# Side-chain preferences of a nanobody against an ABM domain-containing protein

The target, an ABM domain-containing protein from Actinomycetes: MFSLVVQMEVQPERRDEFLAGMAANAEASVRDEPGCLRFDVCSVEGDDNRFVLYELYTDAAAFAAHKAAPHFARWRTVAEQVLVAQVNTPGQLLVTHTAEESA

The starting nanobody (VHH): EVQLVESGGGLVQPGGSLTLSCAASGFTDDFDSMAWYRQAPGKKRELVAGILYSGSAKYMDSVKGRFTISRDNAKNSVYLQMNSLRAEDTAVYYCARGNVYLFDSEENFDSWGQGTLVTVSS

Structure prediction before any mutation:
């Protein structure tokens, strides 16, 4: 499985716009992409303007399909207005354990 | 690692035109920004133009209307079309790349080319 860790620095006055756009992108990615297995958006303790994303895809082709999706194009438009910088760390999922107890 | 190679510099008369090219090789993400900087003798290096992956561009005031930055993402290349060149445009022009959305500081760019000399002279 193809993993992606993303670190984002957000313009302080644009934080609400970032969260709205990122939430829409995360929801559409899992909903509309059969190859998107997980899309988490996390805050960073002690820094209101930094976020960490954890994304998981079936393979690199599924990640390429994510980048070609219409919700990604809409996200890119938002990102260009609200972000300062971004660092992507691609990898592969080697070990995972999920608490699959009934919710 | 990303390597950047500039070309297209040379000697040109005032009022003339040049096109600078910068080819990137190695791994590139589809959110990278690219920029042209220049450094005249005895001066600090300054932003000329920057371009987001989407093609959205920003220019320094003194080159607006004369210079056009563009990119071809399929070729991993950025271009600077320079028209109506003036003596004050004489400088070494550098291509830069980084994973940034703002062009206000050159330390935000992590990859730089070797530079190409542009001389505007009679």
């Amino acid at each position: 499985m193809f993993s992606l860790v993303v670190q984002m620095e957000v313009q302080p006055e644009r934080r609400d716009e970032f969260l709205a756009g990122m939430a829409a992108n995360a929801e559409a990615s899992v909903r509309d992409e059969p190859g998107c297995l997980r899309f988490d958006v996390c805050s960073v303790e002690g820094d209101d303007n930094r976020f960490v994303l954890y994304e998981l895809y079936t393979d690199a082709a599924a990640f390429a399909a994510h980048k070609a999706a219409p919700h990604f194009a809409r996200w890119r438009t938002v990102a260009e207005q609200v972000l300062v910088a971004q660092v992507n760390t691609p990898g592969q999922l080697l070990v995972t354990h999920t608490a699959e107890e009934s919710a | 690692e990303v390597q950047l190679v500039e070309s297209g510099g040379g000697l040109v008369q005032p009022g003339g035109s040049l096109t600078l090219s910068c080819a990137a090789s190695g791994f590139t993400d589809d959110f990278d920004s690219m920029a042209w900087y220049r450094q005249a003798p005895g001066k600090k290096r300054e932003l000329v133009a920057g371009i987001l992956y989407s093609g959205s561009a920003k220019y320094m005031d003194s080159v607006k209307g004369r210079f056009t930055i563009s990119r071809d993402n399929a070729k991993n290349s950025v271009y600077l079309q320079m028209n109506s060149l003036r003596a004050e445009d004489t400088a070494v022009y550098y291509c830069a790349r980084g994973n940034v959305y703002l062009f206000d500081s050159e330390e935000n760019f992590d990859s730089w080319g070797q530079g190409t000399l542009v001389t505007v002279s009679s």

The site combines target helix residues K67, F72, R76, A79 and E80, loop residue L83, and strand residues E9, V84, A85, Q86 and N88. Numbering runs sequentially along each chain, without an antibody scheme. Initially, binder N99 and Y101 in CDR3 pair their backbones with target Q86 and V84. In CDR2, L52 and S54 meet target E80, while D30 in CDR1 forms salt bridges with target K67 and R76.

Each round ranks a variant against the parent sequence, the best design so far. All structures and binding changes are computed predictions, not experimental observations.

## Round 1: D to E at position 30, L to F at position 102

With E30 and F102, predicted binding is greatly reduced. In the parent sequence, D30 pairs with target K67 and R76, and L102 rests against target V84. Both replacements are larger and may fit poorly, but the variant cannot be placed reliably, and neither mutation is isolated.

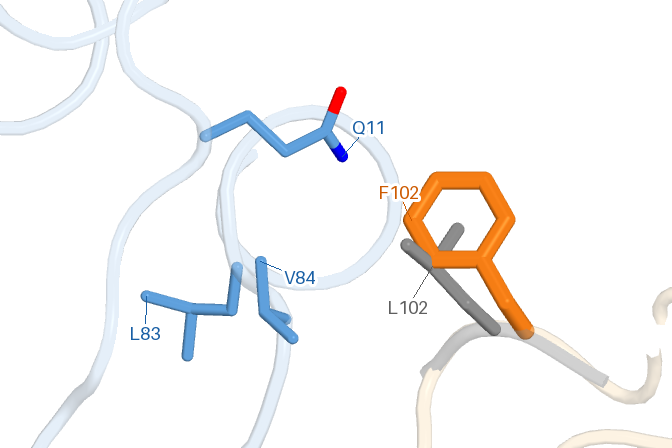
L (gray) to F (orange) at position 102, overlaid on the parent pose, with target Q11, L83 and V84 in blue. Only one of the repeated predictions is pictured each time, with dashes for its possible hydrogen bonds; the discussion ignores those that don't recur across predictions.

## Round 2: D to H at position 29, L to D at position 102

Introducing H29 and D102 sharply reduces predicted binding. Binder D29 originally grazes target N88, and L102 makes a nonpolar contact with target V84. No dependable complex emerges, leaving open whether one mutation or their combination is responsible.

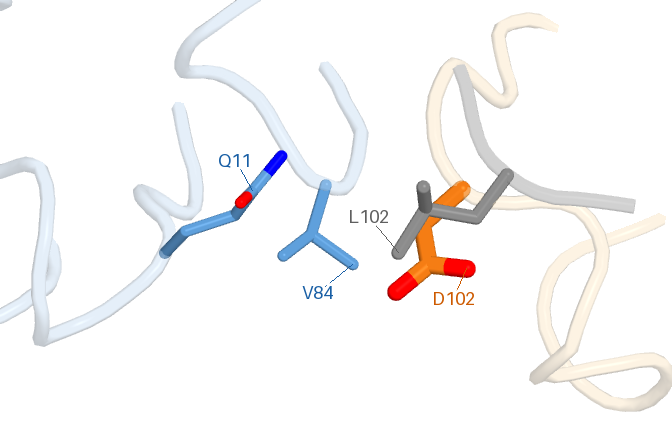
L to D at position 102, with target Q11 and V84.

## Round 3: D to W at position 30, Y to K at position 101

Predicted binding is much reduced with W30 and K101, and the binder's placement becomes uncertain. The original Y101 lies against target A79, E80, L83, V84 and A85 and hydrogen-bonds to Q86. Lysine probably cannot cover this surface as a ring does, while tryptophan cannot form the salt bridges of binder D30.

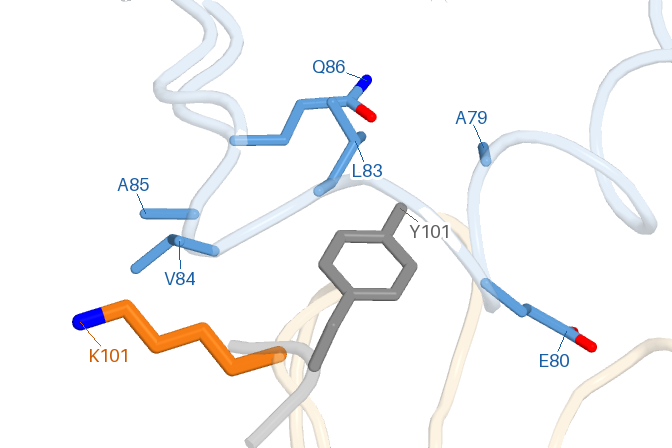
Y to K at position 101, with target A79, E80 and L83 through Q86.

## Round 4: D to T at position 29, Y to T at position 101

The two threonines greatly reduce predicted binding, leaving no trustworthy pose. Threonine seems too short to span the target's helix and strand as binder Y101 does. D29 only brushes target N88, but its replacement may also contribute.

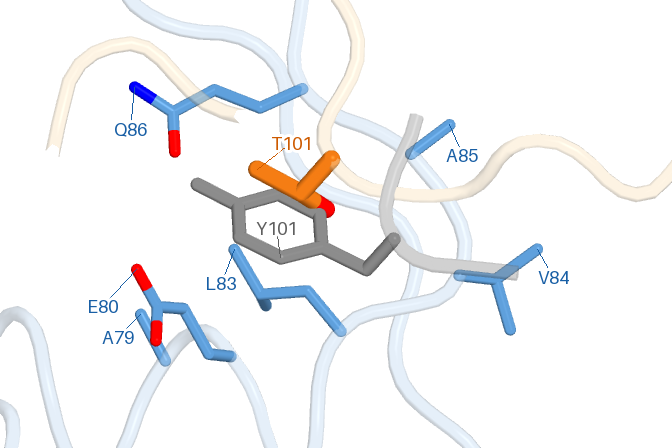
Y to T at position 101, with target A79, E80 and L83 through Q86.

## Round 5: D to N at position 29, Y to H at position 101

For N29 with H101, predicted binding is again far lower, and the new contacts cannot be assigned. Histidine retains a ring but may lack tyrosine's reach across target A79 to Q86. The simultaneous loss of charge at binder position 29 clouds that reading.

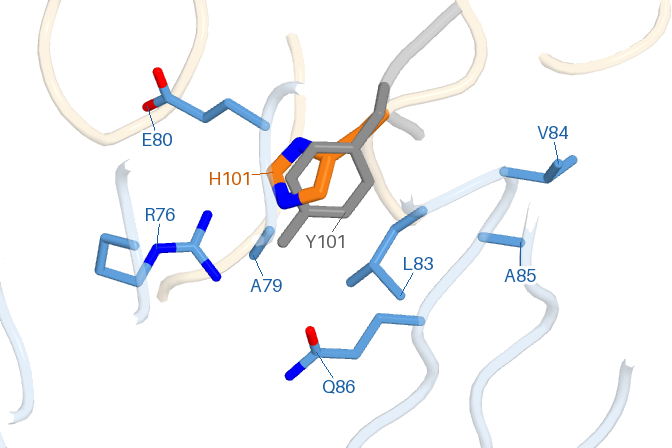
Y to H at position 101, with target R76, A79, E80 and L83 through Q86.

## Round 6: L to D at position 102, S to R at position 105

Together, D102 and R105 greatly improve predicted binding, and both enter the parent sequence. Where S105 in CDR3 has no lasting contact, arginine forms a salt bridge with target E9 and leans on V84, despite the nearby positive charge of target R50. D102 keeps leucine's contact with target V84 and adds a backbone hydrogen bond to it.

Elsewhere, binder S54, N99 and N108 gain contacts with target E80, Q86 and A85, respectively. Binder D30 loses a backbone hydrogen bond with target R76, and F31 leaves target N88. The new charge pair and extended backbone pairing plausibly explain the gain, though this round cannot separate them.

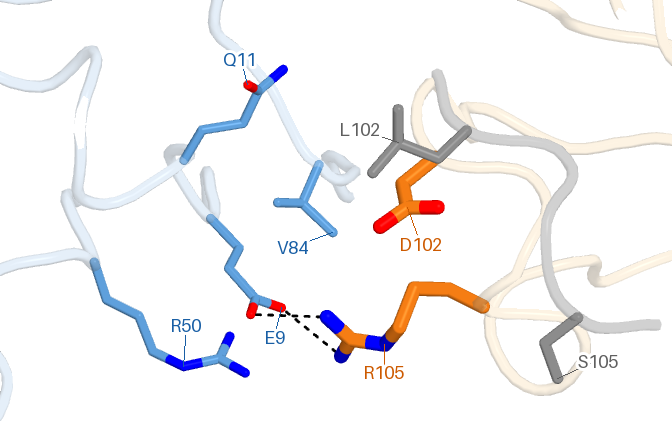
L to D at position 102 and S to R at position 105, with target E9, Q11, R50 and V84.

## Round 7: N to E at position 99

Glutamate at position 99 improves predicted binding and is carried forward. It preserves asparagine's backbone pairing and packing with target Q86, adding a salt bridge to R76 and hydrogen bonds to Q86 and N88. Its length and charge appear suited to linking the target's helix and strand.

Binder F31 also gains contact with target K67, while Y53 loses its packing against target R76. Binder Y101 moves its hydrogen bond from target Q86 to R76 and stops packing against A79.

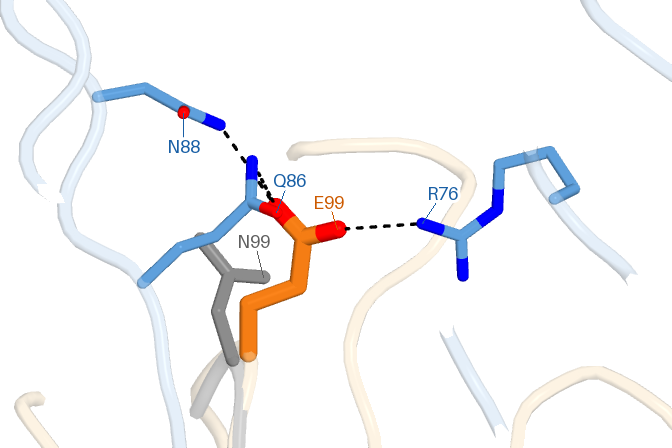
N to E at position 99, with target R76, Q86 and N88.

## Round 8: S to H at position 54, N to I at position 108

H54 with I108 leaves predicted binding greatly reduced. Serine's hydrogen bonds to target E80 give way to simple packing, and binder E99 loses its hydrogen bond to target N88. Isoleucine touches target A85 as asparagine does, so the lost polar contacts are the likelier cause, although its branched shape could matter.

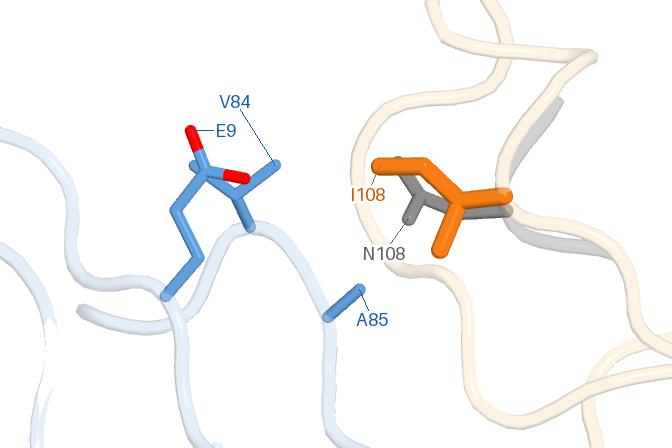
N to I at position 108, with target E9, V84 and A85.

## Round 9: D to Q at position 29, F to Y at position 31

Predicted binding is reduced with Q29 and Y31 in CDR1. By this stage D29 hydrogen-bonds to target N88, whereas glutamine finds no stable partner. Either ring at position 31 lies against target K67, F72 and R76. The missing bond may explain the decline, but the added hydroxyl cannot be excluded.

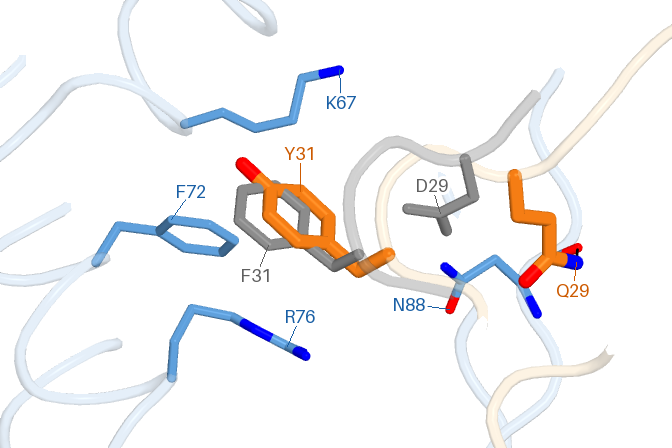
D to Q at position 29 and F to Y at position 31, with target K67, F72, R76 and N88.

## Round 10: D to P at position 102

Proline at position 102 severely reduces predicted binding, and no reliable bound arrangement remains. D102 pairs its backbone with target V84. Proline lacks an amide hydrogen and restricts backbone geometry, either of which could disrupt that pairing.

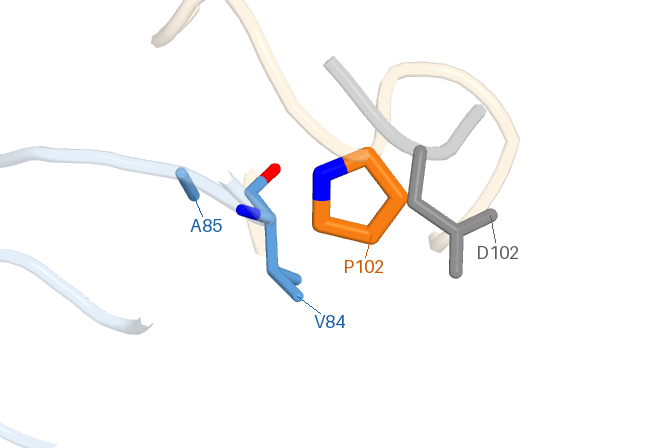
D to P at position 102, overlaid on the parent pose, with target V84 and A85.

## Round 11: Y to R at position 53, D to K at position 102

The combination of R53 and K102 reduces predicted binding. Y53 in CDR2 skims target R76 and E80, while arginine makes no persistent contact. K102 retains aspartate's interactions with target V84 and reaches Q11, but binder S54, Y101 and R105 each lose a contact, with target E80, A85 and V84 respectively. The added positive charge may unsettle these loops.

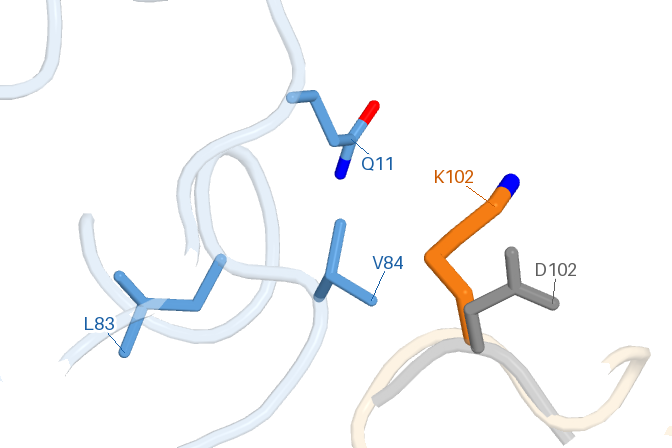
D to K at position 102, with target Q11, L83 and V84.

## Round 12: N to L at position 108, F to W at position 109

Predicted binding is improved with L108 and W109, and both CDR3 mutations join the parent sequence. Leucine, like asparagine, sits against target A85, and neither ring at position 109 steadily touches the target. Binder S54 loses its backbone hydrogen bond with target E80. These contacts do not explain the gain; leucine may better match the nonpolar alanine, or tryptophan may support the loop.

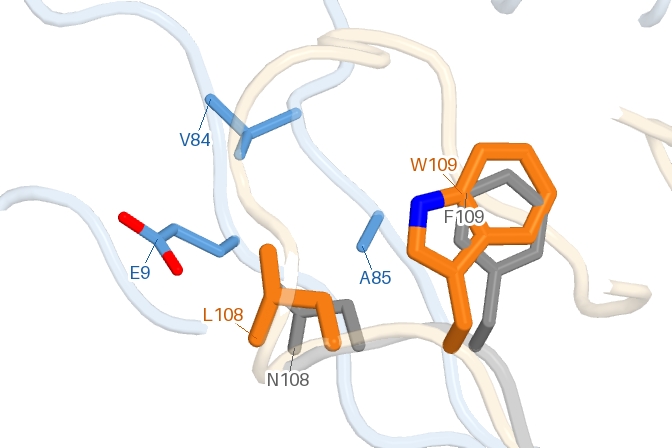
N to L at position 108 and F to W at position 109, with target E9, V84 and A85.

## Round 13: S to N at position 54, V to F at position 100

With N54 and F100, predicted binding drops steeply and the pose becomes uncertain. S54 hydrogen-bonds to target E80, and V100 in CDR3 lightly touches target V84 and A85. Either larger side chain might crowd the neighboring hydrogen bonds.

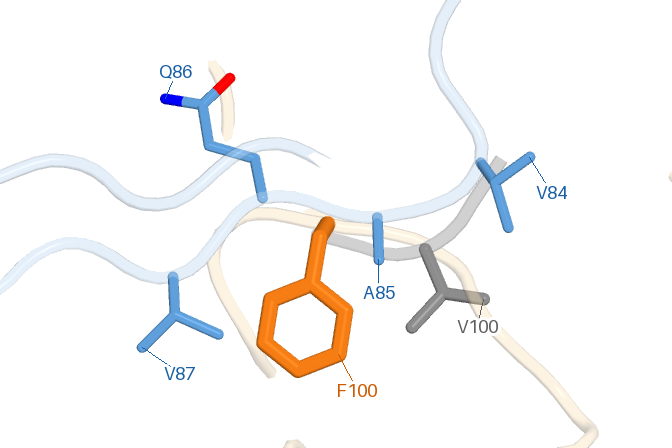
V to F at position 100, with target V84 through V87.

## Round 14: V to D at position 100

Aspartate alone at position 100 greatly reduces predicted binding. It keeps only valine's faint contact with target V84, and the binder shifts. Although CDR2 gains contacts with the target helix, binder E99 and Y101 lose their bonds to target R76, and D102 unpairs from target V84. Valine therefore seems to help position CDR3 despite its slight direct contact.

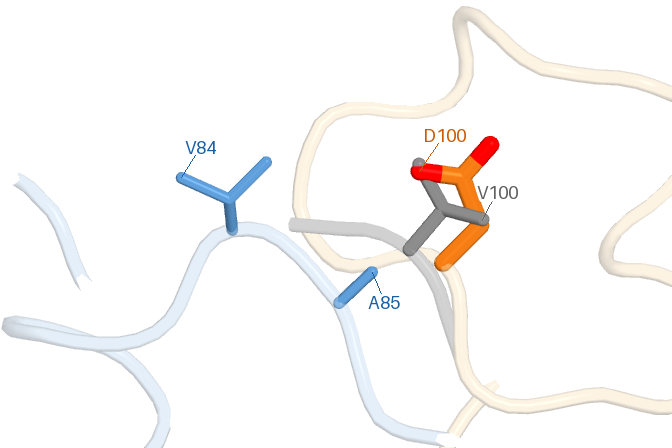
V to D at position 100, with target V84 and A85.

## Round 15: L to Y at position 108

Tyrosine at position 108 leaves predicted binding essentially unchanged, so leucine stays. The ring keeps the contact with target A85, extends to V84 and E9, and hydrogen-bonds to E9 and R50. The cost of stripping water from these polar groups may offset the extra interactions.

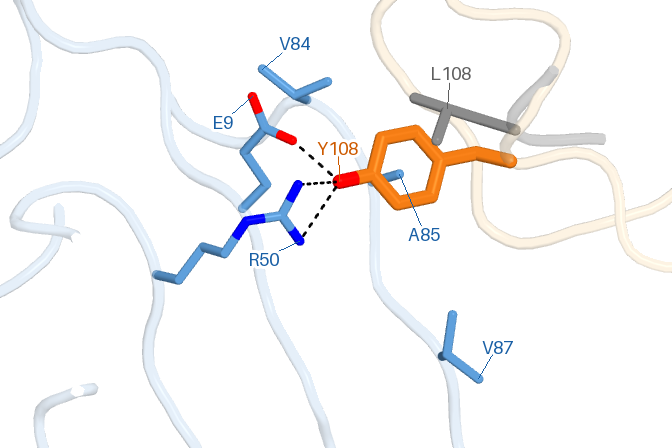
L to Y at position 108, with target E9, R50, V84, A85 and V87.

## Round 16: R to N at position 105

Predicted binding is reduced with N105, and arginine is retained. The shorter, neutral side chain loses both the salt bridge to target E9 and the packing against V84. This single mutation supports a contribution from arginine to the gain in round 6.

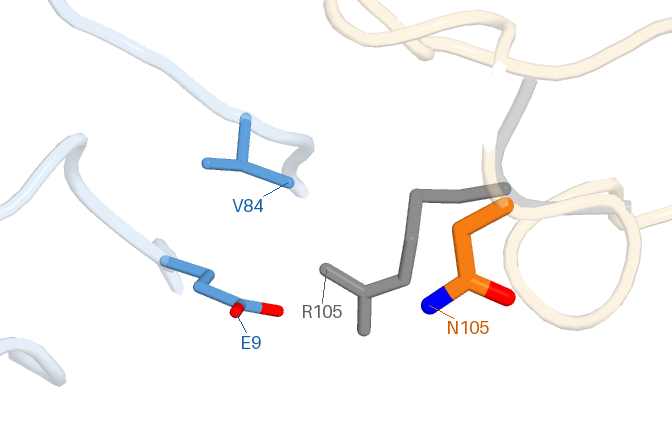
R to N at position 105, with target E9 and V84.

## The resulting design and the target's preferences

The highest-ranked variant, from round 12, carries E99, D102, R105, L108 and W109. Its predicted binding is greatly improved over the start, and its interface is modelled with confidence.

Its sequence: EVQLVESGGGLVQPGGSLTLSCAASGFTDDFDSMAWYRQAPGKKRELVAGILYSGSAKYMDSVKGRFTISRDNAKNSVYLQMNSLRAEDTAVYYCARGEVYDFDREELWDSWGQGTLVTVSS

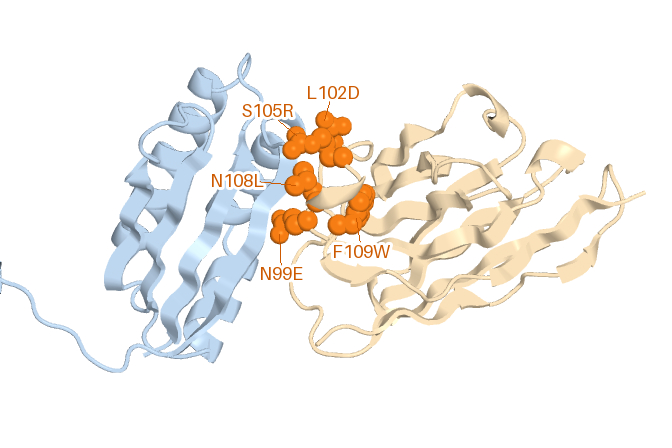
The final complex, with the target pale blue, the binder pale orange and side chains differing from the start as orange spheres.

The predictions favor a CDR3 that pairs its backbone with target V84 and Q86 through positions 99, 101 and 102. The best-supported side chains are glutamate at 99, reaching target R76, and arginine at 105, reaching target E9. Tyrosine at 101 and aspartate at 102 appear suitable, though that evidence comes mostly from paired mutations. Leucine and tyrosine serve comparably at 108, against target A85, with tryptophan at 109. Along the helical surface, the favored binder keeps F31 against target K67, F72 and R76, and places L52 and the small hydrogen-bonding S54 beside target E80.

The predictions disfavor aspartate in place of the compact, nonpolar V100, proline at 102, and a short neutral residue at 105. Less conclusively, they also argue against enlarging binder positions 54 and 100 or replacing Y101.